The target was the mRNA 5'-phosphatase from Chlorovirus.

Target sequence: MEGQLKNLLLNNDFRKVELEFRIGEMDGNRFVSSLRKVVWNQMKGKMKEAPEEQTIIDKYVGNGNKGVSTRFVATLDGNEFWEQKKKIDNTTVPSGKFAMRTSLTLEEKSTAPPPGTPIITSNSQFTMQRKKARTSYRMGPWRVDFTRVEQIPDNSDTEETYEVEVELVDVGIFFEKEIEQVLHEGKKIVDMLVSDITY

Starting nanobody (numbered sequentially, not by an antibody scheme): EVQLLESGGGLVQPGGSLRLSCAASGFTFSKAGMSWVRQAPGKGPEWVSGIHKRENYKYYAASVKGRFTISRDNSKNTLYLQMNSLRAEDTAVYYCARIPPSTTDLNYWPRGQGTLVTVSS

Co-folded model of the target and the binder:
Amino acid sequence: MEGQLKNLLLNNDFRKVELEFRIGEMDGNRFVSSLRKVVWNQMKGKMKEAPEEQTIIDKYVGNGNKGVSTRFVATLDGNEFWEQKKKIDNTTVPSGKFAMRTSLTLEEKSTAPPPGTPIITSNSQFTMQRKKARTSYRMGPWRVDFTRVEQIPDNSDTEETYEVEVELVDVGIFFEKEIEQVLHEGKKIVDMLVSDITY
Amino acid sequence: EVQLLESGGGLVQPGGSLRLSCAASGFTFSKAGMSWVRQAPGKGPEWVSGIHKRENYKYYAASVKGRFTISRDNSKNTLYLQMNSLRAEDTAVYYCARIPPSTTDLNYWPRGQGTLVTVSS
């Protein structure tokens, strides 16, 4: 993780680098990012910062590029943009009763569809949609997101998932702190969230 | 108050070299990340290079990597940019900037007045 992040910063515009921690559970050898609602609510109840609420709709476009996702993002307050994400690395480790997945991605945002995006003339041409009700808490250079997600289409018995993410949003910190210190700060937030959870 | 003064710009032929300097004051230079940002006529700002407060960690945009070298002298509160193998597309106003920990929007980075670099035959 540290070596991959260092290489990513050396070879790319640092502003495109996304570092994110997700809290989930292991199902065998699979990481499941959805938490039980009661656990999710307990973690959310630990936040002391002022919340920010947002409704987000992500509409995904099919593509042939492995490890690359393309989506149209619309927020209820009127922001719209296209986003491409390239998966660089992820590592999953135990964290108390839970699992923590650390993810590195390269992220591009634009007002126009990225090159190679199919022409979309109706909602039915998107391959997947995720409707998100998000509560966010700012902790210094970090943002902690508590998200209820409805995915369309969905073939499971569960209509909703509950996600917890810790994202570095002020990436200029990499010019003032060592990579190890930054990773440790994110891990400390996860450790706080997973501690003393009942169920 | 952050004060940054760029110098060393000028007219140079393609393939030529220039060295930019930036005198800094009004903050603890040795504890700040520093950057060069450029703006070509009619375009938005473009990040060029950054250097960690520990001067051994240097970062470059793909368009300049291998041609430009960022450096700093913490004893003189001075930032440098050595620009080699200059191309017409390097023509821009070059700004010395302090990298704030709190924003990635280049329009809000504290920076100087800039120094014009023109690459033309």
């Amino acid at each position: 993780m540290e070596g991959q992040l260092k290489n990513l910063l050396l070879n790319n515009d640092f502003r495109k680098v996304e570092l994110e921690f997700r809290i989930g559970e292991m199902d065998g050898n699979r990481f499941v990012s959805s938490l039980r609602k009661v656990v999710w609510n307990q973690m959310k109840g630990k936040m002391k910062e002022a919340p920010e609420e947002q409704t987000i709709i992500d509409k995904y476009v099919g593509n042939g590029n492995k490890g690359v996702s393309t989506r149209f993002v619309a927020t209820l307050d009127g922001n719209e943009f296209w986003e491409q994400k390239k998966k660089i690395d992820n590592t999953t480790v135990p964290s108390g009763k839970f699992a923590m997945r650390t993810s590195l991605t390269l992220e591009e945002k634009s007002t126009a569809p990225p090159p190679g995006t199919p022409i979309i003339t109706s909602n039915s041409q998107f391959t997947m949609q995720r409707k998100k009700a998000r509560t966010s808490y700012r902790m210094g250079p970090w943002r902690v997101d508590f998200t209820r997600v409805e995915q369309i289409p969905d073939n499971s018995d569960t209509e909703e998932t509950y996600e917890v993410e810790v994202e570095l949003v002020d990436v200029g910190i990499f010019f003032e702190k060592e990579i190890e210190q930054v990773l440790h700060e994110g891990k400390k937030i996860v450790d706080m969230l997973v501690s003393d959870i009942t169920y | 108050e952050v004060q940054l003064l760029e110098s060393g710009g000028g007219l140079v032929q393609p393939g030529g070299s220039l060295r930019l300097s930036c005198a800094a004051s009004g903050f603890t230079f040795s504890k700040a990340g520093m950057s060069w940002v450029r703006q070509a006529p009619g375009k938005g700002p473009e990040w060029v290079s950054g250097i960690h407060k520990r001067e051994n960690y240097k970062y470059y945009a793909a368009s300049v990597k291998g041609r430009f070298t960022i450096s700093r002298d913490n004893s003189k509160n001075t930032l440098y940019l050595q620009m080699n193998s200059l191309r017409a597309e390097d023509t821009a106003v070059y700004y010395c900037a302090r990298i704030p920990p709190s924003t990635t929007d280049l329009n809000y980075w504290p920076r100087g007045q800039g120094t014009l670099v023109t690459v033309s035959s």

Every structure and outcome here reflects a computer prediction of the interface, not a lab measurement.

In round 1, H52N in the binder was expected to lower affinity for the target. H52, in CDR2, had rested against target F175 and hydrogen-bonded to the backbone of target K177. With asparagine, the nanobody could not be placed reliably. Asparagine can form hydrogen bonds, but it is shorter and has no ring, so it probably could not do both jobs. The starting design remained the parent sequence, the best so far and the base for the next edit.

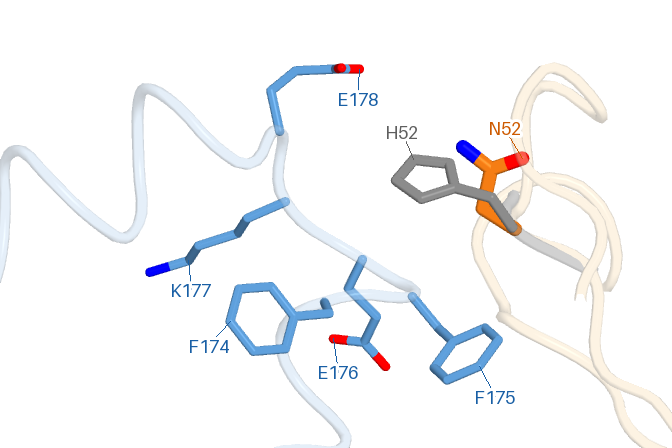
H52N overlaid on the parent's pose near target F174 to E178, with the old side chain gray, the new one orange and target residues blue. Only one of the repeated predictions is pictured each time, with dashes for its possible hydrogen bonds; the text counts only contacts that most of the models share.

Round 2 tested I99N in CDR3, and the predicted verdict was detrimental. The isoleucine had made a hydrophobic contact with target F175, while the variant had no dependable binding geometry. A polar amide was probably a poor substitute for hydrocarbon beside that phenyl ring. I99 stayed.

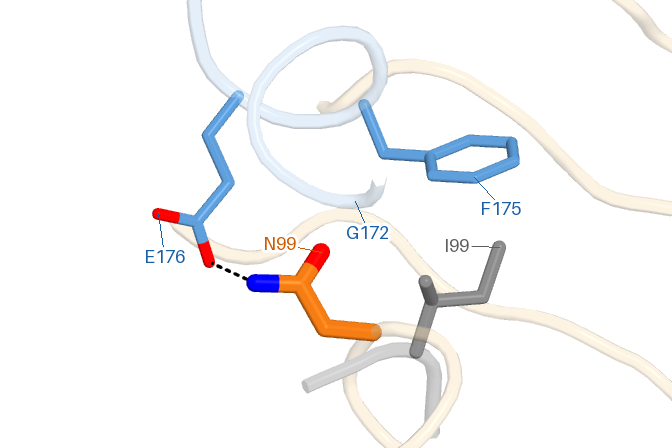
I99N with target G172, F175 and E176.

The predicted effect of L106E, in round 3, was weaker binding. The CDR3 leucine had lain against target R15. Glutamate might in principle pair with an arginine, but the modelled complex was too uncertain to show any such pairing. Arginine also offers surface for nonpolar packing, which leucine may have used better. The edit was dropped.

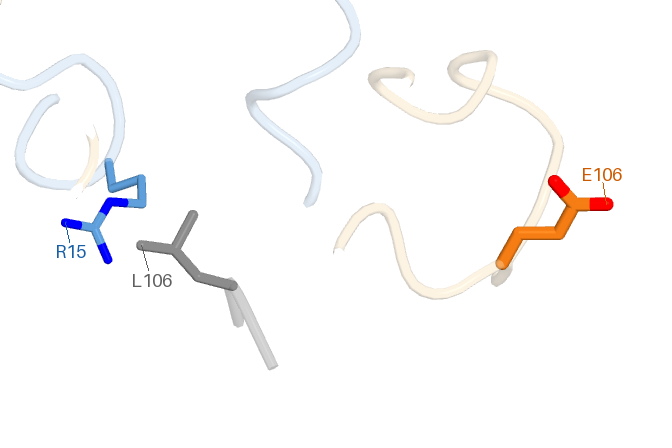
L106E overlaid on the parent's pose, beside target R15.

Versus the parent sequence, I51V in round 4 was predicted to bind about equally well. Both side chains at this CDR2 position only grazed target F175, so trimming one carbon plausibly mattered little. A hydrogen bond appeared between binder N56 and target E178 without a clear benefit, and I51 was retained.

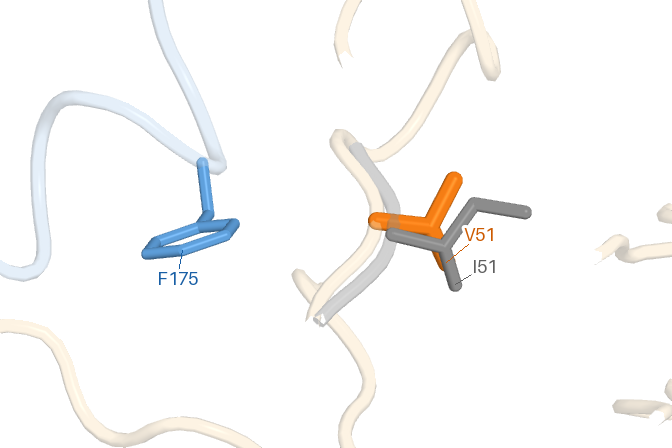
I51V beside target F175.

In round 5, H52F was expected to lower affinity. The histidine's contacts with target F175 and K177 gave way to an uncertain placement. Phenylalanine keeps an aromatic ring but has no side-chain atoms for a conventional hydrogen bond. Taken with H52N, this suggested that neither a ring nor a polar group was enough alone. H52 stayed.

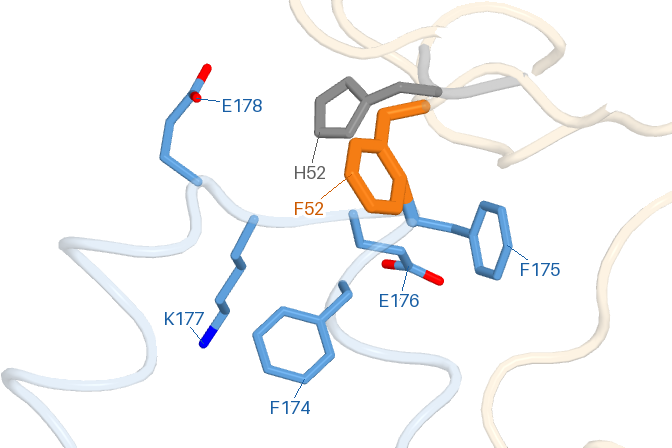
H52F with target F174 to E178.

Round 6 tested S102T in CDR3, and the computed verdict was inconsequential. Serine had only brushed target D170, and threonine did the same. The edit kept the hydroxyl and added a methyl group that apparently found nothing useful to contact. The parent sequence was unchanged.

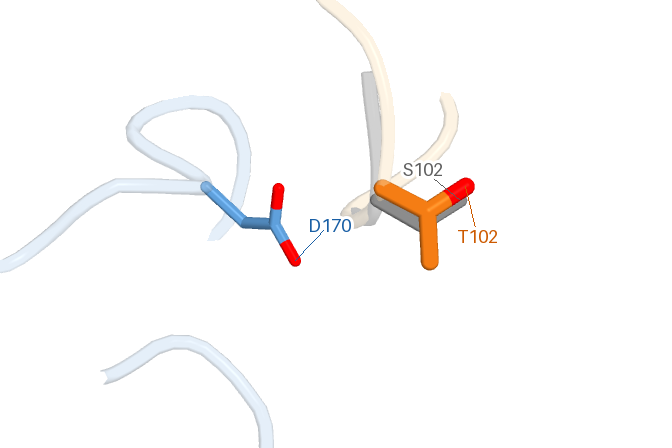
S102T beside target D170.

The expected effect of Y57S, in round 7, was stronger binding. The CDR2 tyrosine had made only glancing contact with target K6 and E178, and serine made no lasting contact at all, so no new interaction at this position explained the gain. Removing a bulky, poorly engaged ring may have let the loop settle more closely. Y57S entered the parent sequence.

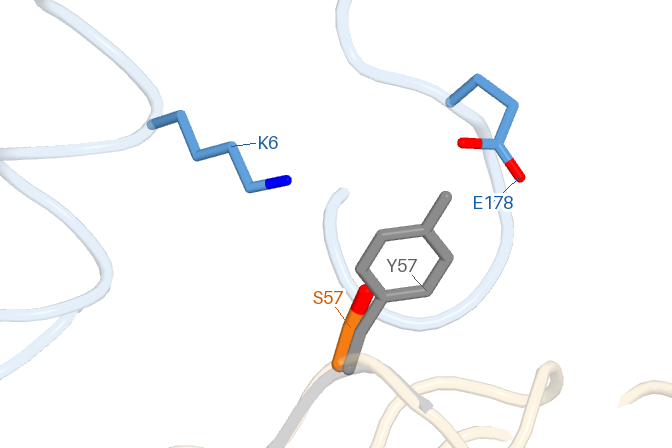
Y57S with target K6 and E178.

Versus this new parent sequence, H52N in round 8 was predicted to bind far worse. H52 now lay against target F175, E176 and K177 while keeping its hydrogen bond to the K177 backbone. The variant again had no reliable position on the target. The histidine's broader packing may explain why the loss was larger than in round 1. The edit was rejected.

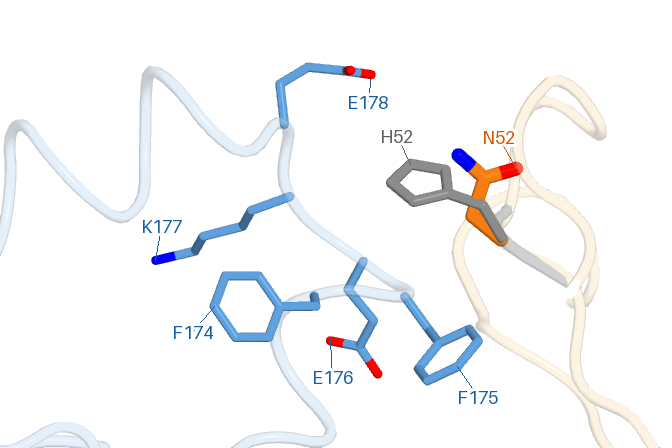
H52N overlaid on the Y57S parent's pose, near target F174 to E178.

In round 9, H52I was expected to lower affinity sharply, and it was not kept. No trustworthy arrangement replaced the histidine's hold on target F175 to K177. Isoleucine is branched and nonpolar, so it probably neither matched the flat ring's fit nor satisfied the target's polar backbone.

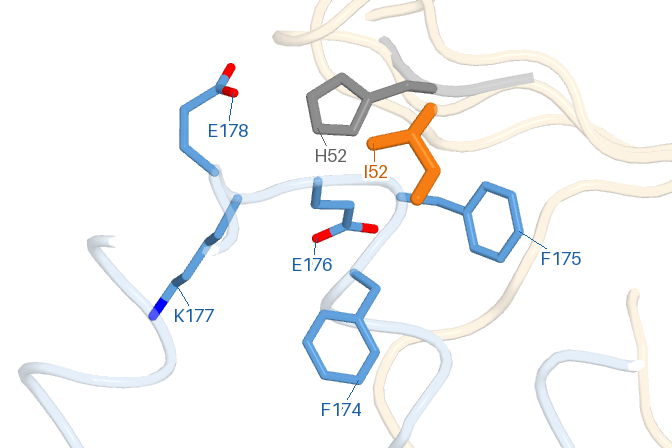
H52I overlaid on the parent's pose, near target F174 to E178.

Round 10 tested H52W, and the predicted verdict was strongly detrimental. The variant's contacts could not be assigned with confidence. Tryptophan has both a ring system and a hydrogen-bond donor, but it is much larger than histidine and holds that donor elsewhere. Size and geometry therefore also seemed to matter beside target F175 to K177. H52 was retained.

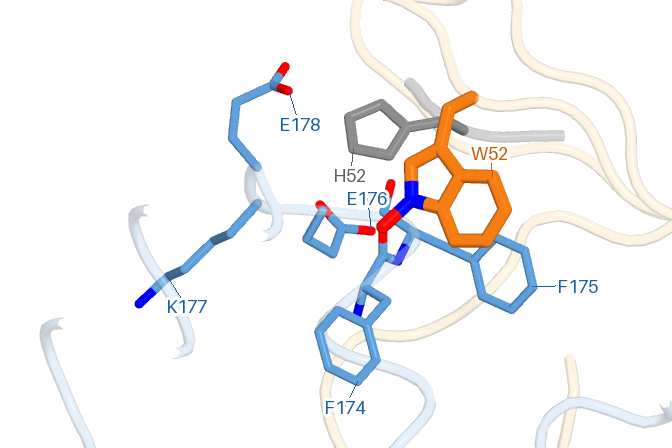
H52W with target F174 to E178.

The predicted effect of P100I, in round 11, was much stronger binding. The CDR3 proline had only skimmed target G172, and isoleucine had no persistent target contact. The differences lay nearby: binder P101 came to rest against target G172, while binder L106 lost its contact with target R15. Proline restricts the backbone, so replacing one of two consecutive prolines may have freed CDR3 to take a better-fitting shape. P100I joined Y57S in the parent sequence.

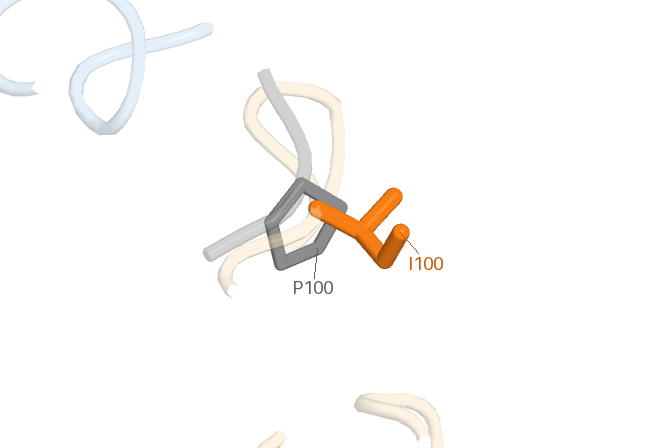
P100I, with no target residue near enough to be drawn.

Versus the updated parent sequence, H52N in round 12 was predicted to bind far worse. The histidine had still been holding target F175 to K177, and with asparagine the placement was once more uncertain. The gain from CDR3 apparently could not make up for losing this CDR2 contact. The edit was discarded.

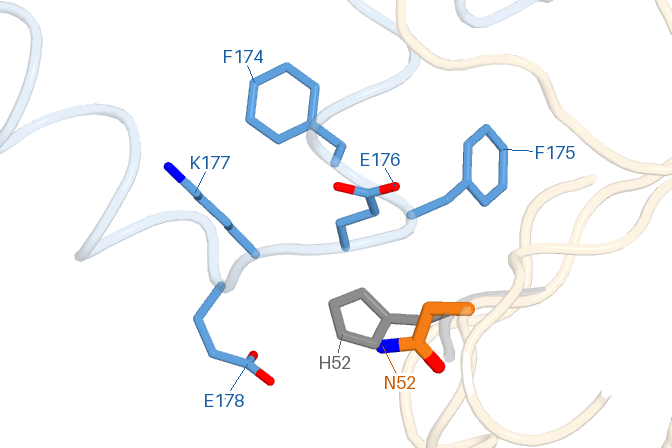
H52N in the Y57S/P100I background, with target F174 to E178.

In round 13, H52P was expected to lower affinity greatly. Proline still lay against target F175, but it lacked the packing against E176 and K177 and the hydrogen bond to the K177 backbone. Neighbouring binder K53 also lost its backbone-to-backbone hydrogen bond with target F175, along with its hydrogen bond and packing with target E176. Proline's constrained backbone probably distorted this part of CDR2. New packing between binder K65 and target N11 did not compensate, and H52 stayed.

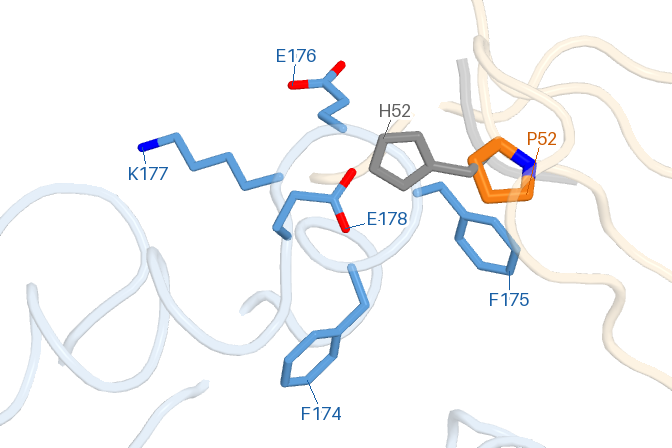
H52P with target F174 to E178.

Round 14 tested E55G in CDR2, and the computed verdict was beneficial. Neither residue had a consistent target contact, so direct interactions did not explain the result. Glycine may have eased the turn in the loop, or removing a negative charge may have helped CDR2 approach the acidic target residues E176 and E178. E55G was added to the parent sequence.

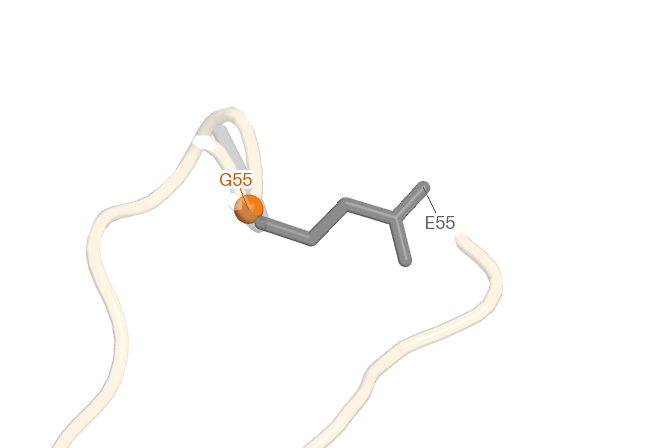
E55G, with no target residue near enough to be drawn.

The expected effect of G50M, in round 15, was weaker binding. The CDR2 glycine had scarcely reached target F175, whereas methionine pressed against both F14 and F175 of the target, and binder T104 also gained contact with F14. The added contacts did not account for the loss. The long side chain may have crowded a patch already covered by binder W47, Y59, I99 and W109. G50 was kept.

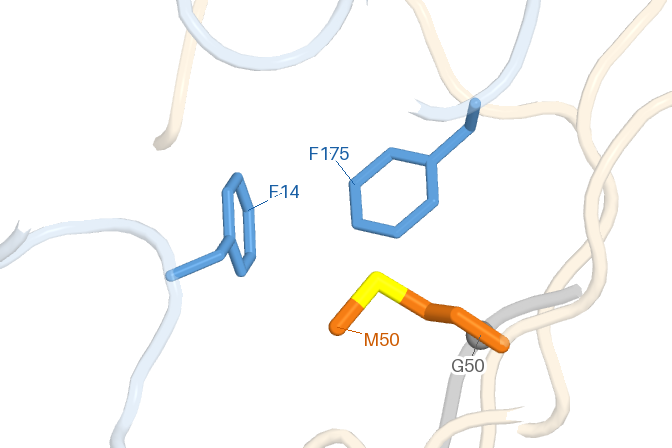
G50M with target F14 and F175.

Versus the parent sequence, G33F in round 16 was predicted to bind far worse. G33, in CDR1, had sat just within reach of target F175 and E176, and the variant could not be positioned with confidence. A phenyl ring where there had been no side chain probably obstructed the approach of that target segment. The edit was dropped.

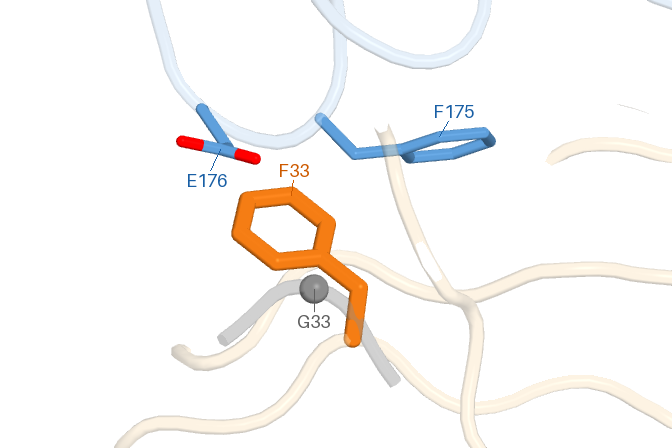
G33F with target F175 and E176.

The best design overall was E55G/Y57S/P100I, which had a confidently modelled interface and was predicted to bind far better than the start.

Final sequence: EVQLLESGGGLVQPGGSLRLSCAASGFTFSKAGMSWVRQAPGKGPEWVSGIHKRGNSKYYAASVKGRFTISRDNSKNTLYLQMNSLRAEDTAVYYCARIIPSTTDLNYWPRGQGTLVTVSS

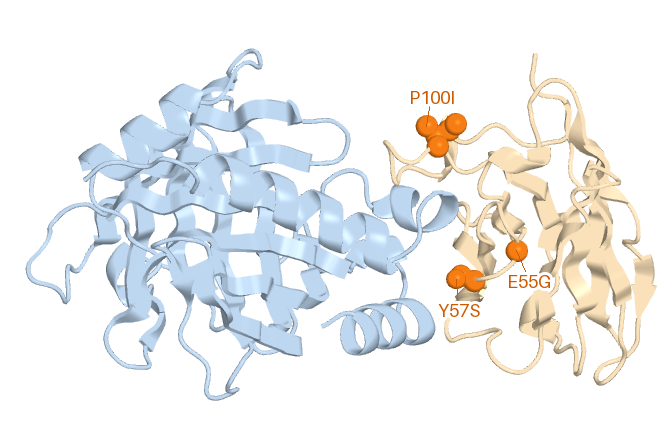
The whole final complex, with the target pale blue, the binder pale orange and the E55G/Y57S/P100I positions as orange spheres.

The predictions favored a binder that gripped target G172 to E178, centred on F175, and also covered target L9 to R15. Binder H52, Y59 and I99 surrounded F175. Position 52 called for histidine, apparently because its compact ring could both pack and hydrogen-bond, and position 99 did better with hydrophobic isoleucine than with asparagine. In the final model, binder K53 and P101 made backbone hydrogen bonds with target F175 and G172 respectively, while binder R54 formed a salt bridge and N56 a hydrogen bond with target E178. On the other patch, the binder's aromatic W47 and W109 covered target F14, Y59 lay against target L9 and L10, K65 hydrogen-bonded to target L10 and N11, and T104 met target R15. Of these binder positions, only 52 and 99 were varied, so the other roles rest on modelled contacts alone.

The favored edits all lay beside the contacting residues: glycine at 55, serine at 57 and isoleucine at 100, none of which held the target itself. The predictions argued against replacing H52, putting asparagine at 99 or glutamate at 106, and adding bulk at G33 or G50, even where that bulk made new contacts.